The target is Hcp, a component of the type VI protein secretion system of Gammaproteobacteria.

Target sequence: MILVKFDKEIKGTSTVKGHEGWIEFNSYSLSIARHIQVQGADRDVGQAYMSELVLDKGADKTSPEFFIQSLVGKAFDKATIVVMHAAGAGKSSQKLLTIELVKPIVSSFSTCCAANCRPEEHISLNFVKINYKYNHFDGDIEKGSVEKSYDLIAKE

Starting minibinder sequence: DEEFYRRLRRRMAQMEAEMRRYFPEFLSGSGSRSSREYREYRRFLNQLRYFYRLYQQYLREQQ

Folding the sequences together gives this model.
């Protein structure tokens, strides 16, 4: 389960305890690469280039807002993406991964639908800083977390 | 704040120089659009375009 909240609320339909009104997505993707430049005998490792974060969902009540945000929307202050998995013994869902984006903007919105199917939507977010946190669980018990961030302006 | 946007402006200038250094074939139009290098160029360009948009928004708000 993937839940997303923007600091200027786009009201979703989530009923997950602690994440009520968050927007449910089916998937996200993000990729990072470095460009390596070779010049003579020297080897130079270039800057990291990060993709936009891409989110996929079926159409829901938030779809018109993402449509208009992609055309004329300003940057938000923050967006939070949470990846949840089922807790053991029927307890609350557990946060496996939390991604926070600083100054995210809806950079694209694409939609497609086959006849007699629910429309599908792809939403891209650009940003200036990303925070990436992973929580490790053993059953219902959190065993630890690791958190790293990267500022694309400062390159650190 | 003004410090954030000053750093943003500096990074944009650095990225313009990096584009000429690392992606010259896509500036001249000779690069393959199906290559891995083109995908990296597109990511770089998308980031730079967002930085331009963010900085332009800041300038308008200085009115």
């Amino acid at each position: 389960m993937i839940l997303v909240k923007f600091d200027k609320e786009i009201k979703g339909t989530s009923t997950v305890k602690g994440h009520e009104g968050w927007i449910e997505f089916n998937s996200y993707s993000l990729s990072i690469a470095r460009h390596i430049q070779v010049q003579g005998a020297d080897r130079d490792v270039g800057q990291a280039y990060m993709s936009e974060l891409v989110l996929d969902k079926g159409a829901d009540k938030t779809s018109p807002e993402f449509f208009i945000q992609s055309l004329v929307g300003k940057a938000f202050d923050k967006a939070t993406i949470v990846v949840m998995h089922a807790a053991g013994a029927g307890k609350s869902s557990q946060k496996l991964l939390t991604i926070e984006l600083v100054k995210p903007i809806v950079s694209s919105f694409s939609t497609c639908c086959a006849a007699n199917c629910r429309p599908e939507e792809h939403i891209s977010l650009n940003f200036v800083k990303i925070n990436y946190k992973y929580n490790h669980f053993d059953g219902d018990i959190e065993k630890g977390s690791v958190e790293k961030s990267y500022d694309l302006i400062a390159k650190e | 704040d003004e410090e954030f946007y000053r750093r943003l402006r500096r990074r944009m200038a650095q990225m313009e120089a990096e584009m000429r250094r690392y992606f010259p074939e896509f500036l001249s139009g000779s690069g393959s659009r199906s290559s891995r290098e083109y995908r990296e160029y597109r990511r770089f360009l998308n980031q730079l375009r967002y930085f331009y948009r963010l900085y332009q928004q800041y300038l308008r708000e200085q009115q």

All structures and binding effects described here are predicted by computation rather than measured in a laboratory.

Q: In the binder's first helix, R21 forms a salt bridge with target D44, while in its second helix R53 grazes target I105. How do R21T and R53V compare with the starting baseline?

A: Computed binding stays about level, so the baseline stands. Neither new residue keeps a steady contact with the target, which suggests that the salt bridge contributes little.

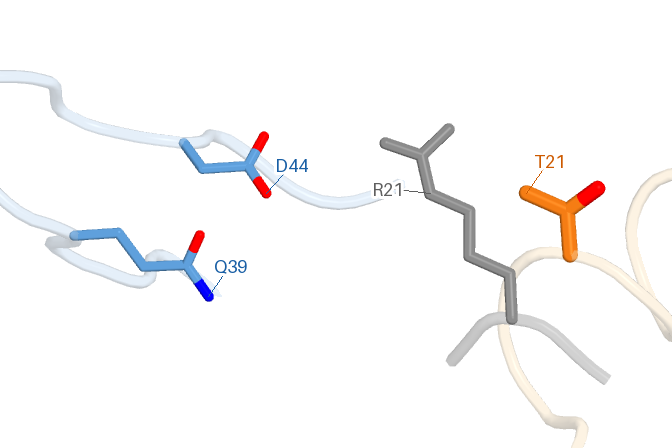
R21T near target Q39 and D44, with the old side chain in gray, the new one in orange and target residues in blue. Each close-up shows one of several predicted models, with close polar atoms joined by dashes; some don't hold up in repeat predictions, and the text doesn't count them.

Q: Binder F51, in the second helix, rests against target V128, L152 and I153. What does F51W do?

A: The candidate is predicted to bind far worse, and it has no reliable placement on the target. Tryptophan is probably too bulky for the space among these hydrophobic side chains.

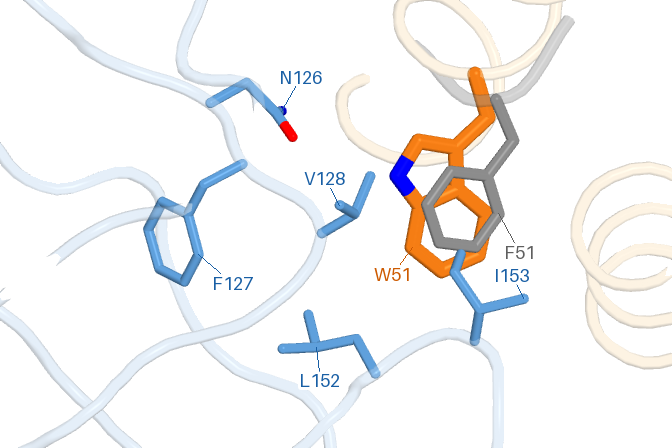
F51W beside target N126, F127, V128, L152 and I153.

Q: In the second helix, binder E40 only brushes target A33 and H35, and L45 has no steady target contact. What follows from E40M with L45M?

A: The modelled interface improves, and this candidate becomes the baseline. M40 lies against target A33, R34, H35 and Y49, while M45 stays clear. Binder R36 and R43 also gain hydrogen bonds to the target backbone. A flexible, nonpolar methionine plausibly suits the alanine and aromatic rings better than a charged glutamate, though neither mutation is tested alone.

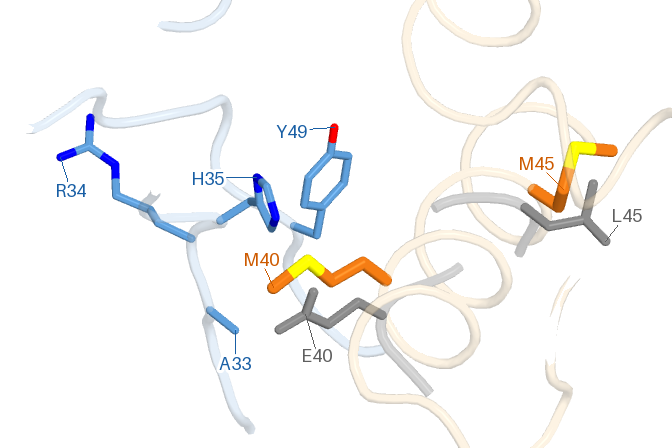
E40M and L45M, with target A33, R34, H35 and Y49.

Q: Binder F44, in the second helix, sits against target Y49. How does F44Y fare?

A: Computed binding goes down. Y44 loses the contact with target Y49 and only skims target Q47. The added hydroxyl may be hard to accommodate where a plain hydrophobic ring fits.

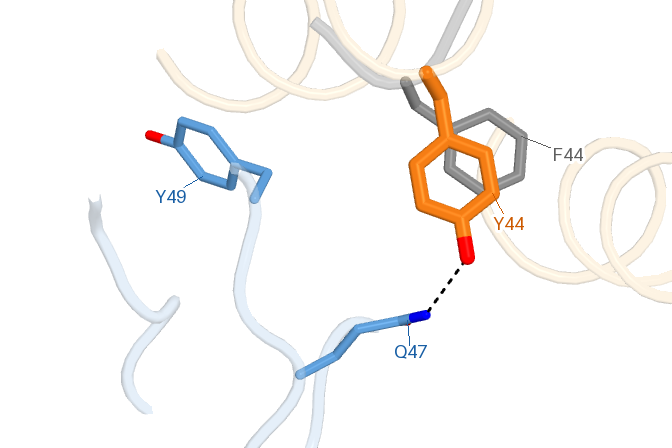
F44Y beside target Q47 and Y49.

Q: In the first helix, binder L8 contacts target I153, and Y22 lightly touches target Y49. What happens with L8T and Y22T?

A: The modelled interaction gets much weaker, and the binder's position becomes uncertain. Threonine is smaller than either original residue and less favorable in a helix, so lost packing or a less stable fold could be responsible.

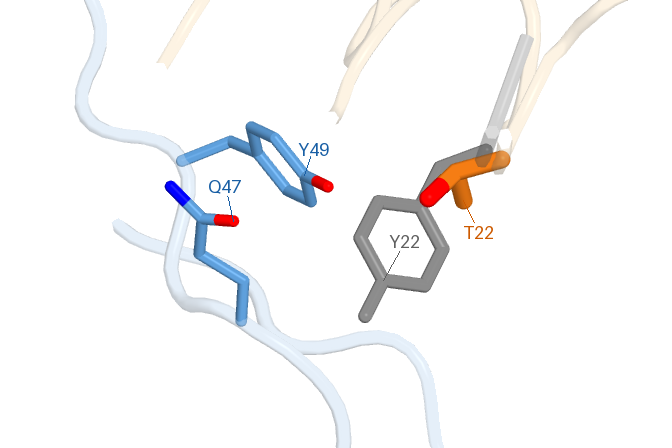
Y22T near target Q47 and Y49, with the candidate overlaid on the baseline's pose.

Q: Binder R43, in the second helix, lies along target S31, Y49, M50 and S51, hydrogen bonding to S31 and the backbone of Y49. What is the effect of R43I?

A: Predicted binding is essentially unchanged, and the baseline stays. I43 gives up the hydrogen bonds but still touches target Y49, M50 and S51. Nonpolar contact appears able to stand in for arginine's polar interactions here.

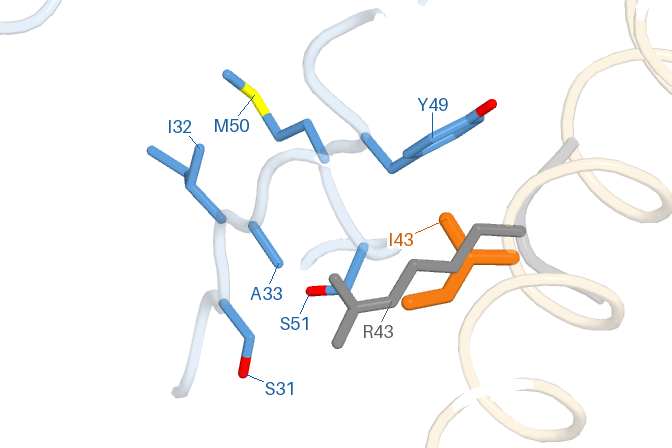
R43I among target S31, I32, A33, Y49, M50 and S51.

Q: With binder R43 still spanning target S31, Y49, M50 and S51, what does R43F do?

A: This candidate is predicted to bind better and takes over as the baseline. F43 touches all the same residues, including target S31, which isoleucine misses. A broad, flat ring probably covers this patch well enough to outweigh the lost hydrogen bonds.

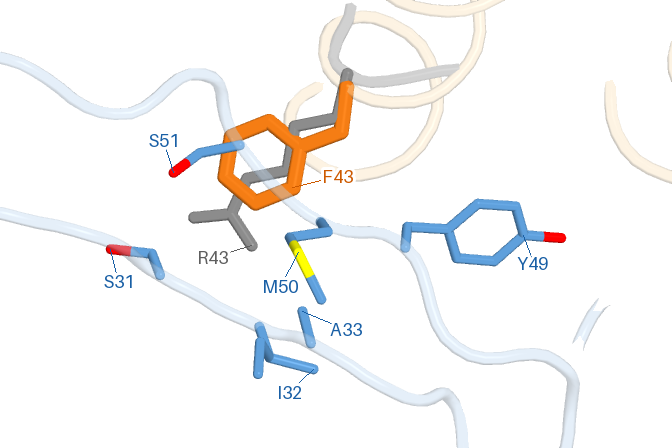
R43F among target S31, I32, A33, Y49, M50 and S51.

Q: In the second helix, binder E37 grazes target H35, and F43 covers target S31, Y49, M50 and S51. How do E37Q and F43I perform together?

A: The modelled interface deteriorates sharply. I43 retains only target S51, and the new glutamine makes just a glancing contact. Binder R36 and M40 lose target R34, and binder E61 loses its salt bridge to target K74. The drop fits a preference for phenylalanine at 43, although E37Q may contribute.

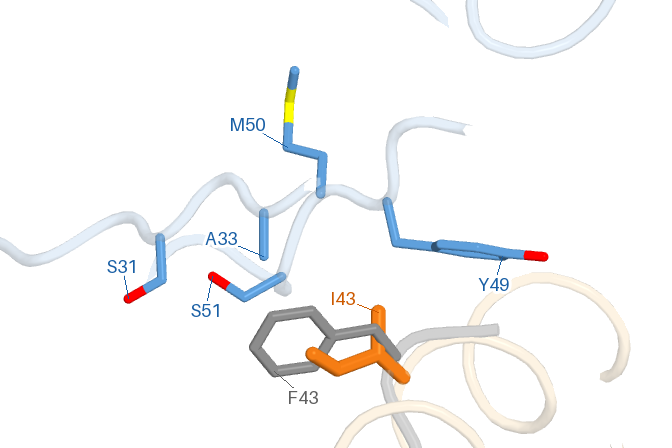
F43I near target S31, A33, Y49, M50 and S51.

Q: Binder F4, in the first helix, contacts target K103, V128 and I153, while F51 contacts target V128, L152 and I153. What comes of F4Q with F51M?

A: Computed binding goes down steeply, with no dependable binding arrangement. Both rings leave the same hydrophobic patch, which polar glutamine and slender methionine probably cannot cover as well.

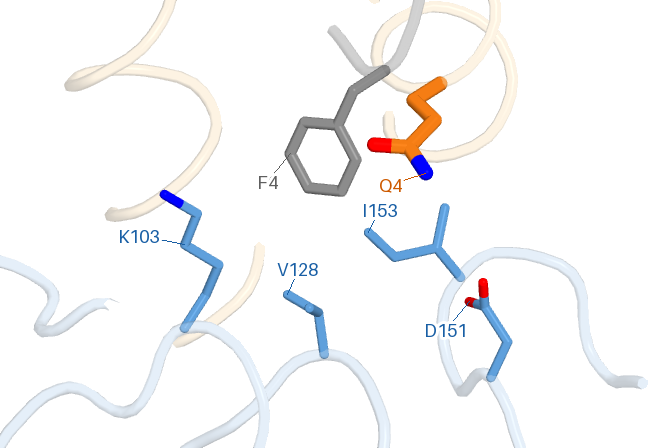
F4Q near target K103, V128, D151 and I153.

Q: Binder R11, in the first helix, leans on target I153 and K155, despite sharing the lysine's positive charge. Binder Q47, in the second, touches target L152 and hydrogen bonds to target N126 and the backbone of F127. What do R11W and Q47F do?

A: The pair is predicted to bind far worse, and no clear pose emerges. Phenylalanine cannot make glutamine's hydrogen bonds, and either new ring might crowd the interface. Any relief of charge repulsion is apparently not enough.

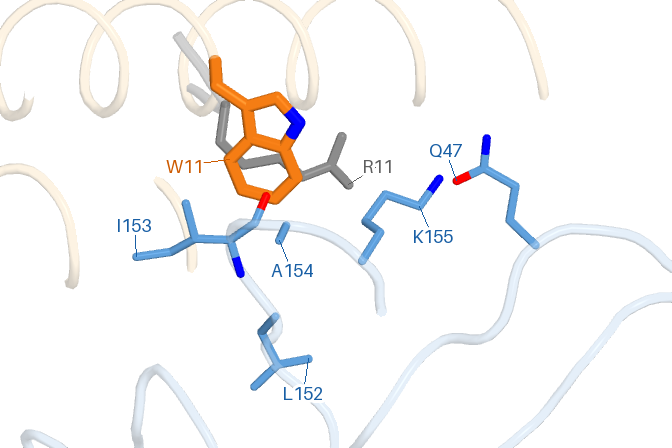
R11W near target Q47, L152, I153, A154 and K155, with the candidate overlaid on the baseline's pose.

Q: Binder F44 rests on target Y49, and Q57, late in the second helix, just reaches target K74. What is the result of F44Y with Q57N?

A: The modelled interaction becomes much weaker. Y44 keeps its contact with target Y49 this time, while the shorter N57 has no steady partner. F44Y is already unfavorable alone, but these small contact changes do not explain so large a drop.

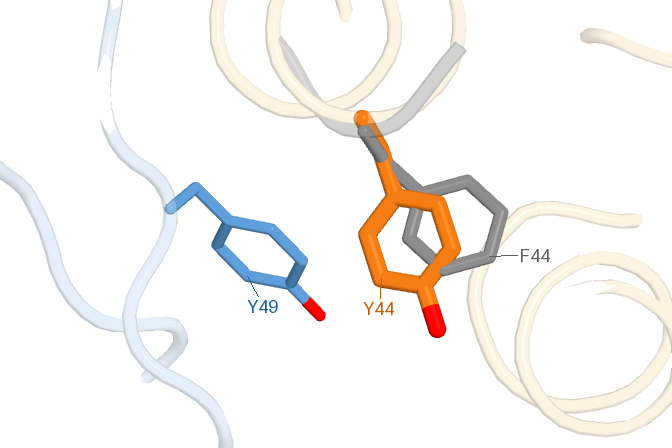
F44Y beside target Y49.

Q: In the first helix, binder F4 touches target K103, V128 and I153, and E18 forms a salt bridge with target K155. How does a candidate with F4Y and E18T fare?

A: Computed binding goes down a long way. Y4 keeps only target I153, and T18 loses the salt bridge and merely brushes target D44. Elsewhere, gains such as a hydrogen bond from binder R11 to the backbone of target L152 come with losses at target A33 and K74. Poorer packing, the missing charge pair or both could be the cause.

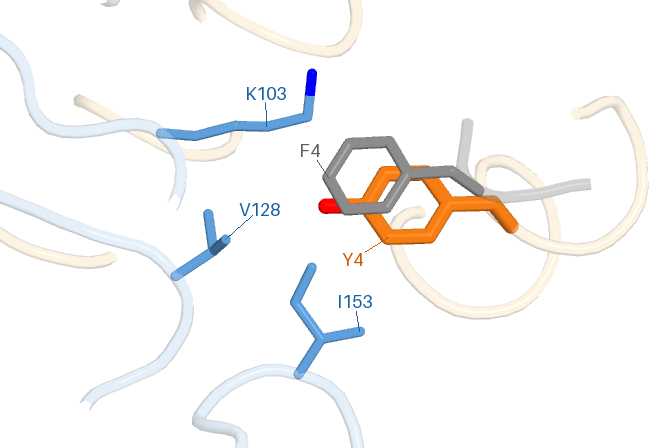
F4Y near target K103, V128 and I153.

Q: Binder E18 pairs with target K155. Binder Y50, in the second helix, lies against target I105, N126 and F127 and hydrogen bonds to the backbone of target K103. What happens with E18D and Y50R?

A: The modelled interface deteriorates severely, leaving the binder without a trustworthy position. Aspartate keeps the charge but shortens the reach, and arginine puts a charge where a ring meets partly hydrophobic surface. Either could matter.

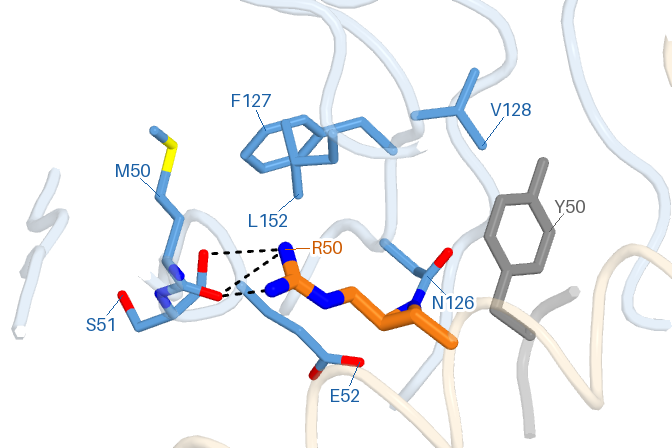
Y50R with target M50, S51, E52, N126, F127, V128 and L152.

Q: Binder F4 and R11 both touch target I153, with F4 also reaching target K103 and V128, and R11 target K155. What do F4Q and R11M do?

A: The candidate is predicted to bind much worse, and its docking is unresolved. Methionine removes the like-charge pairing with target K155, but any benefit may be swamped by losing the ring at binder position 4.

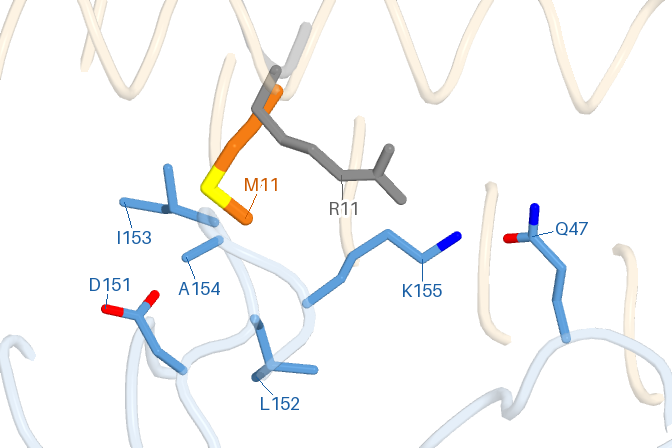
R11M near target Q47 and D151 through K155, with the candidate overlaid on the baseline's pose.

Q: In the first helix, binder F4 meets target K103, V128 and I153, and F23 meets target Y49. How do F4L and F23V compare with the baseline?

A: Computed binding falls far below it, with no convincing pose. Both replacements are hydrophobic but smaller, suggesting that size or aromatic shape matters at one or both positions.

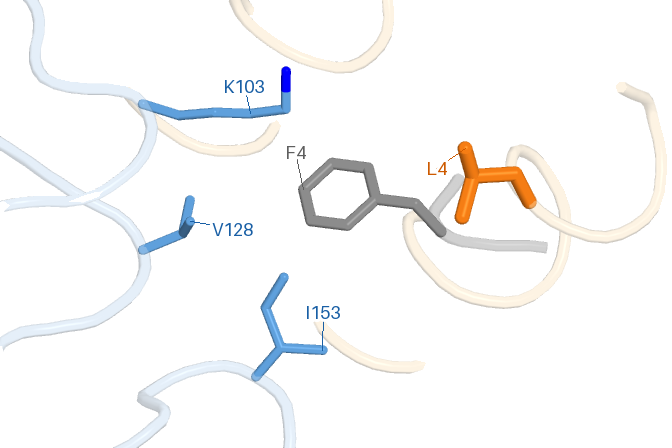
F4L near target K103, V128 and I153, with the candidate overlaid on the baseline's pose.

Q: Binder F23 lies against target Y49, and F51 against target V128, L152 and I153. What follows from F23Y with F51M?

A: The modelled interaction gets far weaker, and the binder's placement is unreliable. Both candidates carrying F51M behave this way, consistent with a need for phenylalanine there, but the hydroxyl added at 23 could also interfere.

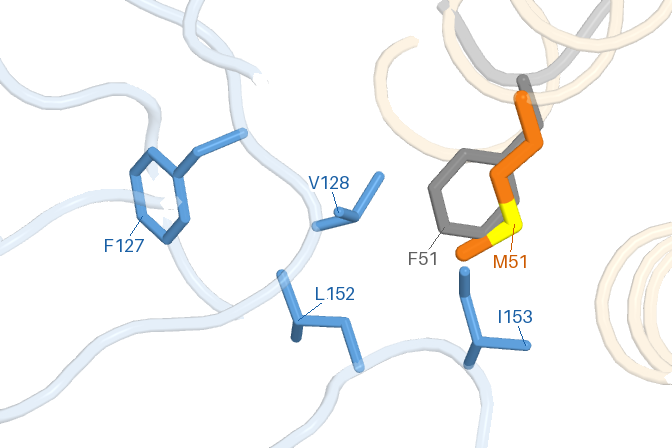
F51M beside target F127, V128, L152 and I153.

Q: Binder F4 covers target K103, V128 and I153, while E18 pairs with target K155. What is the effect of F4Q with E18L?

A: Predicted binding is again far worse, without a well-defined pose. Leucine cannot form the salt bridge, and glutamine is a poor match for valine and isoleucine. F4Q recurs in large losses, which casts suspicion on it without isolating it.

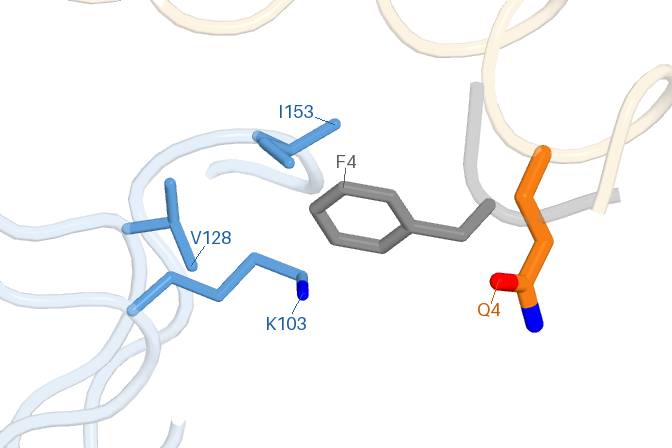
F4Q near target K103, V128 and I153, with the candidate overlaid on the baseline's pose.

Q: Binder Q14, in the first helix, has no steady target contact. Binder Q47 touches target L152 and hydrogen bonds to target N126 and the backbone of F127. What do Q14E and Q47R do?

A: The modelled interface improves, making this the new baseline. R47 still bonds to target N126, now hydrogen bonds to the backbone of target M50 and S51, and lies against target F127 and L152. E14 stays off the target, while binder Y22 gains contact with target Q47. Arginine's long chain and hydrogen-donating tip plausibly suit this mixed site, though an indirect effect of Q14E cannot be excluded.

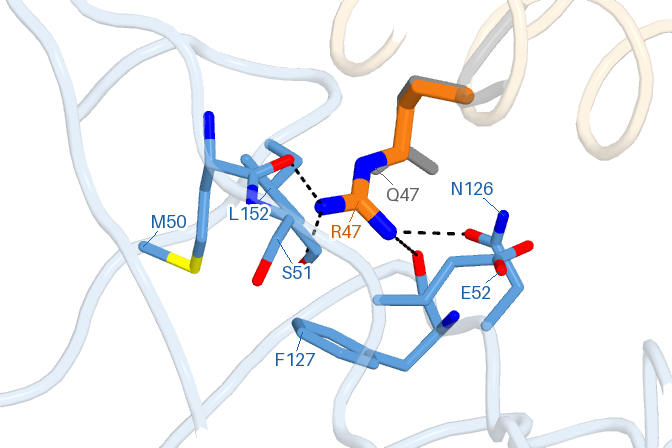
Q47R among target M50, S51, E52, N126, F127 and L152.

The best design overall carries Q14E, E40M, R43F, L45M and Q47R. It is predicted to bind far better than the start, with a confidently modelled interface.

Final sequence: DEEFYRRLRRRMAEMEAEMRRYFPEFLSGSGSRSSREYRMYRFFMNRLRYFYRLYQQYLREQQ

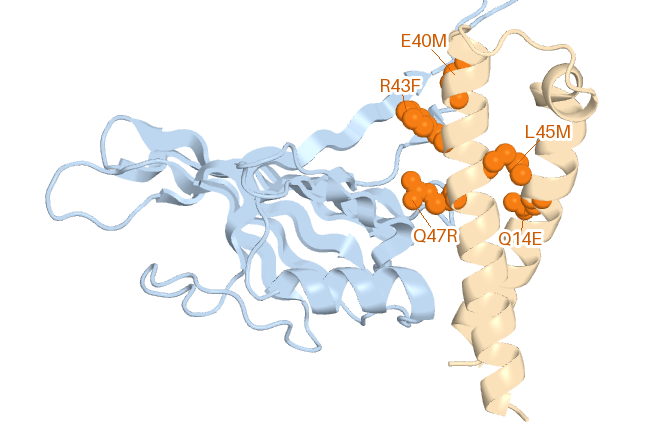
The whole final complex, with the target in pale blue, the binder in pale orange and side chains that differ from the start as orange spheres.

The predictions favor a binder that covers two patches on Hcp. At target V128, L152 and I153, they favor phenylalanine at binder positions 4 and 51, supported by L8, with binder Y50 alongside on target I105, N126 and F127. Around target Y49, they favor nonpolar side chains: M40, F23, F43 and F44. Between the patches, they favor a long hydrogen bond donor such as binder R47, reaching target N126 and nearby backbone. At the edge, binder E18 appears worth keeping opposite target K155, whereas the salt bridge to target D44 seems dispensable.

The clearest predicted lessons come from single mutations: use phenylalanine at binder position 43, and avoid tryptophan at 51 and tyrosine at 44. Less certainly, because the mutations come in pairs, the predictions disfavor shrinking the hydrophobic side chains or making them polar, replacing binder R11, and putting a nonpolar ring at binder position 47.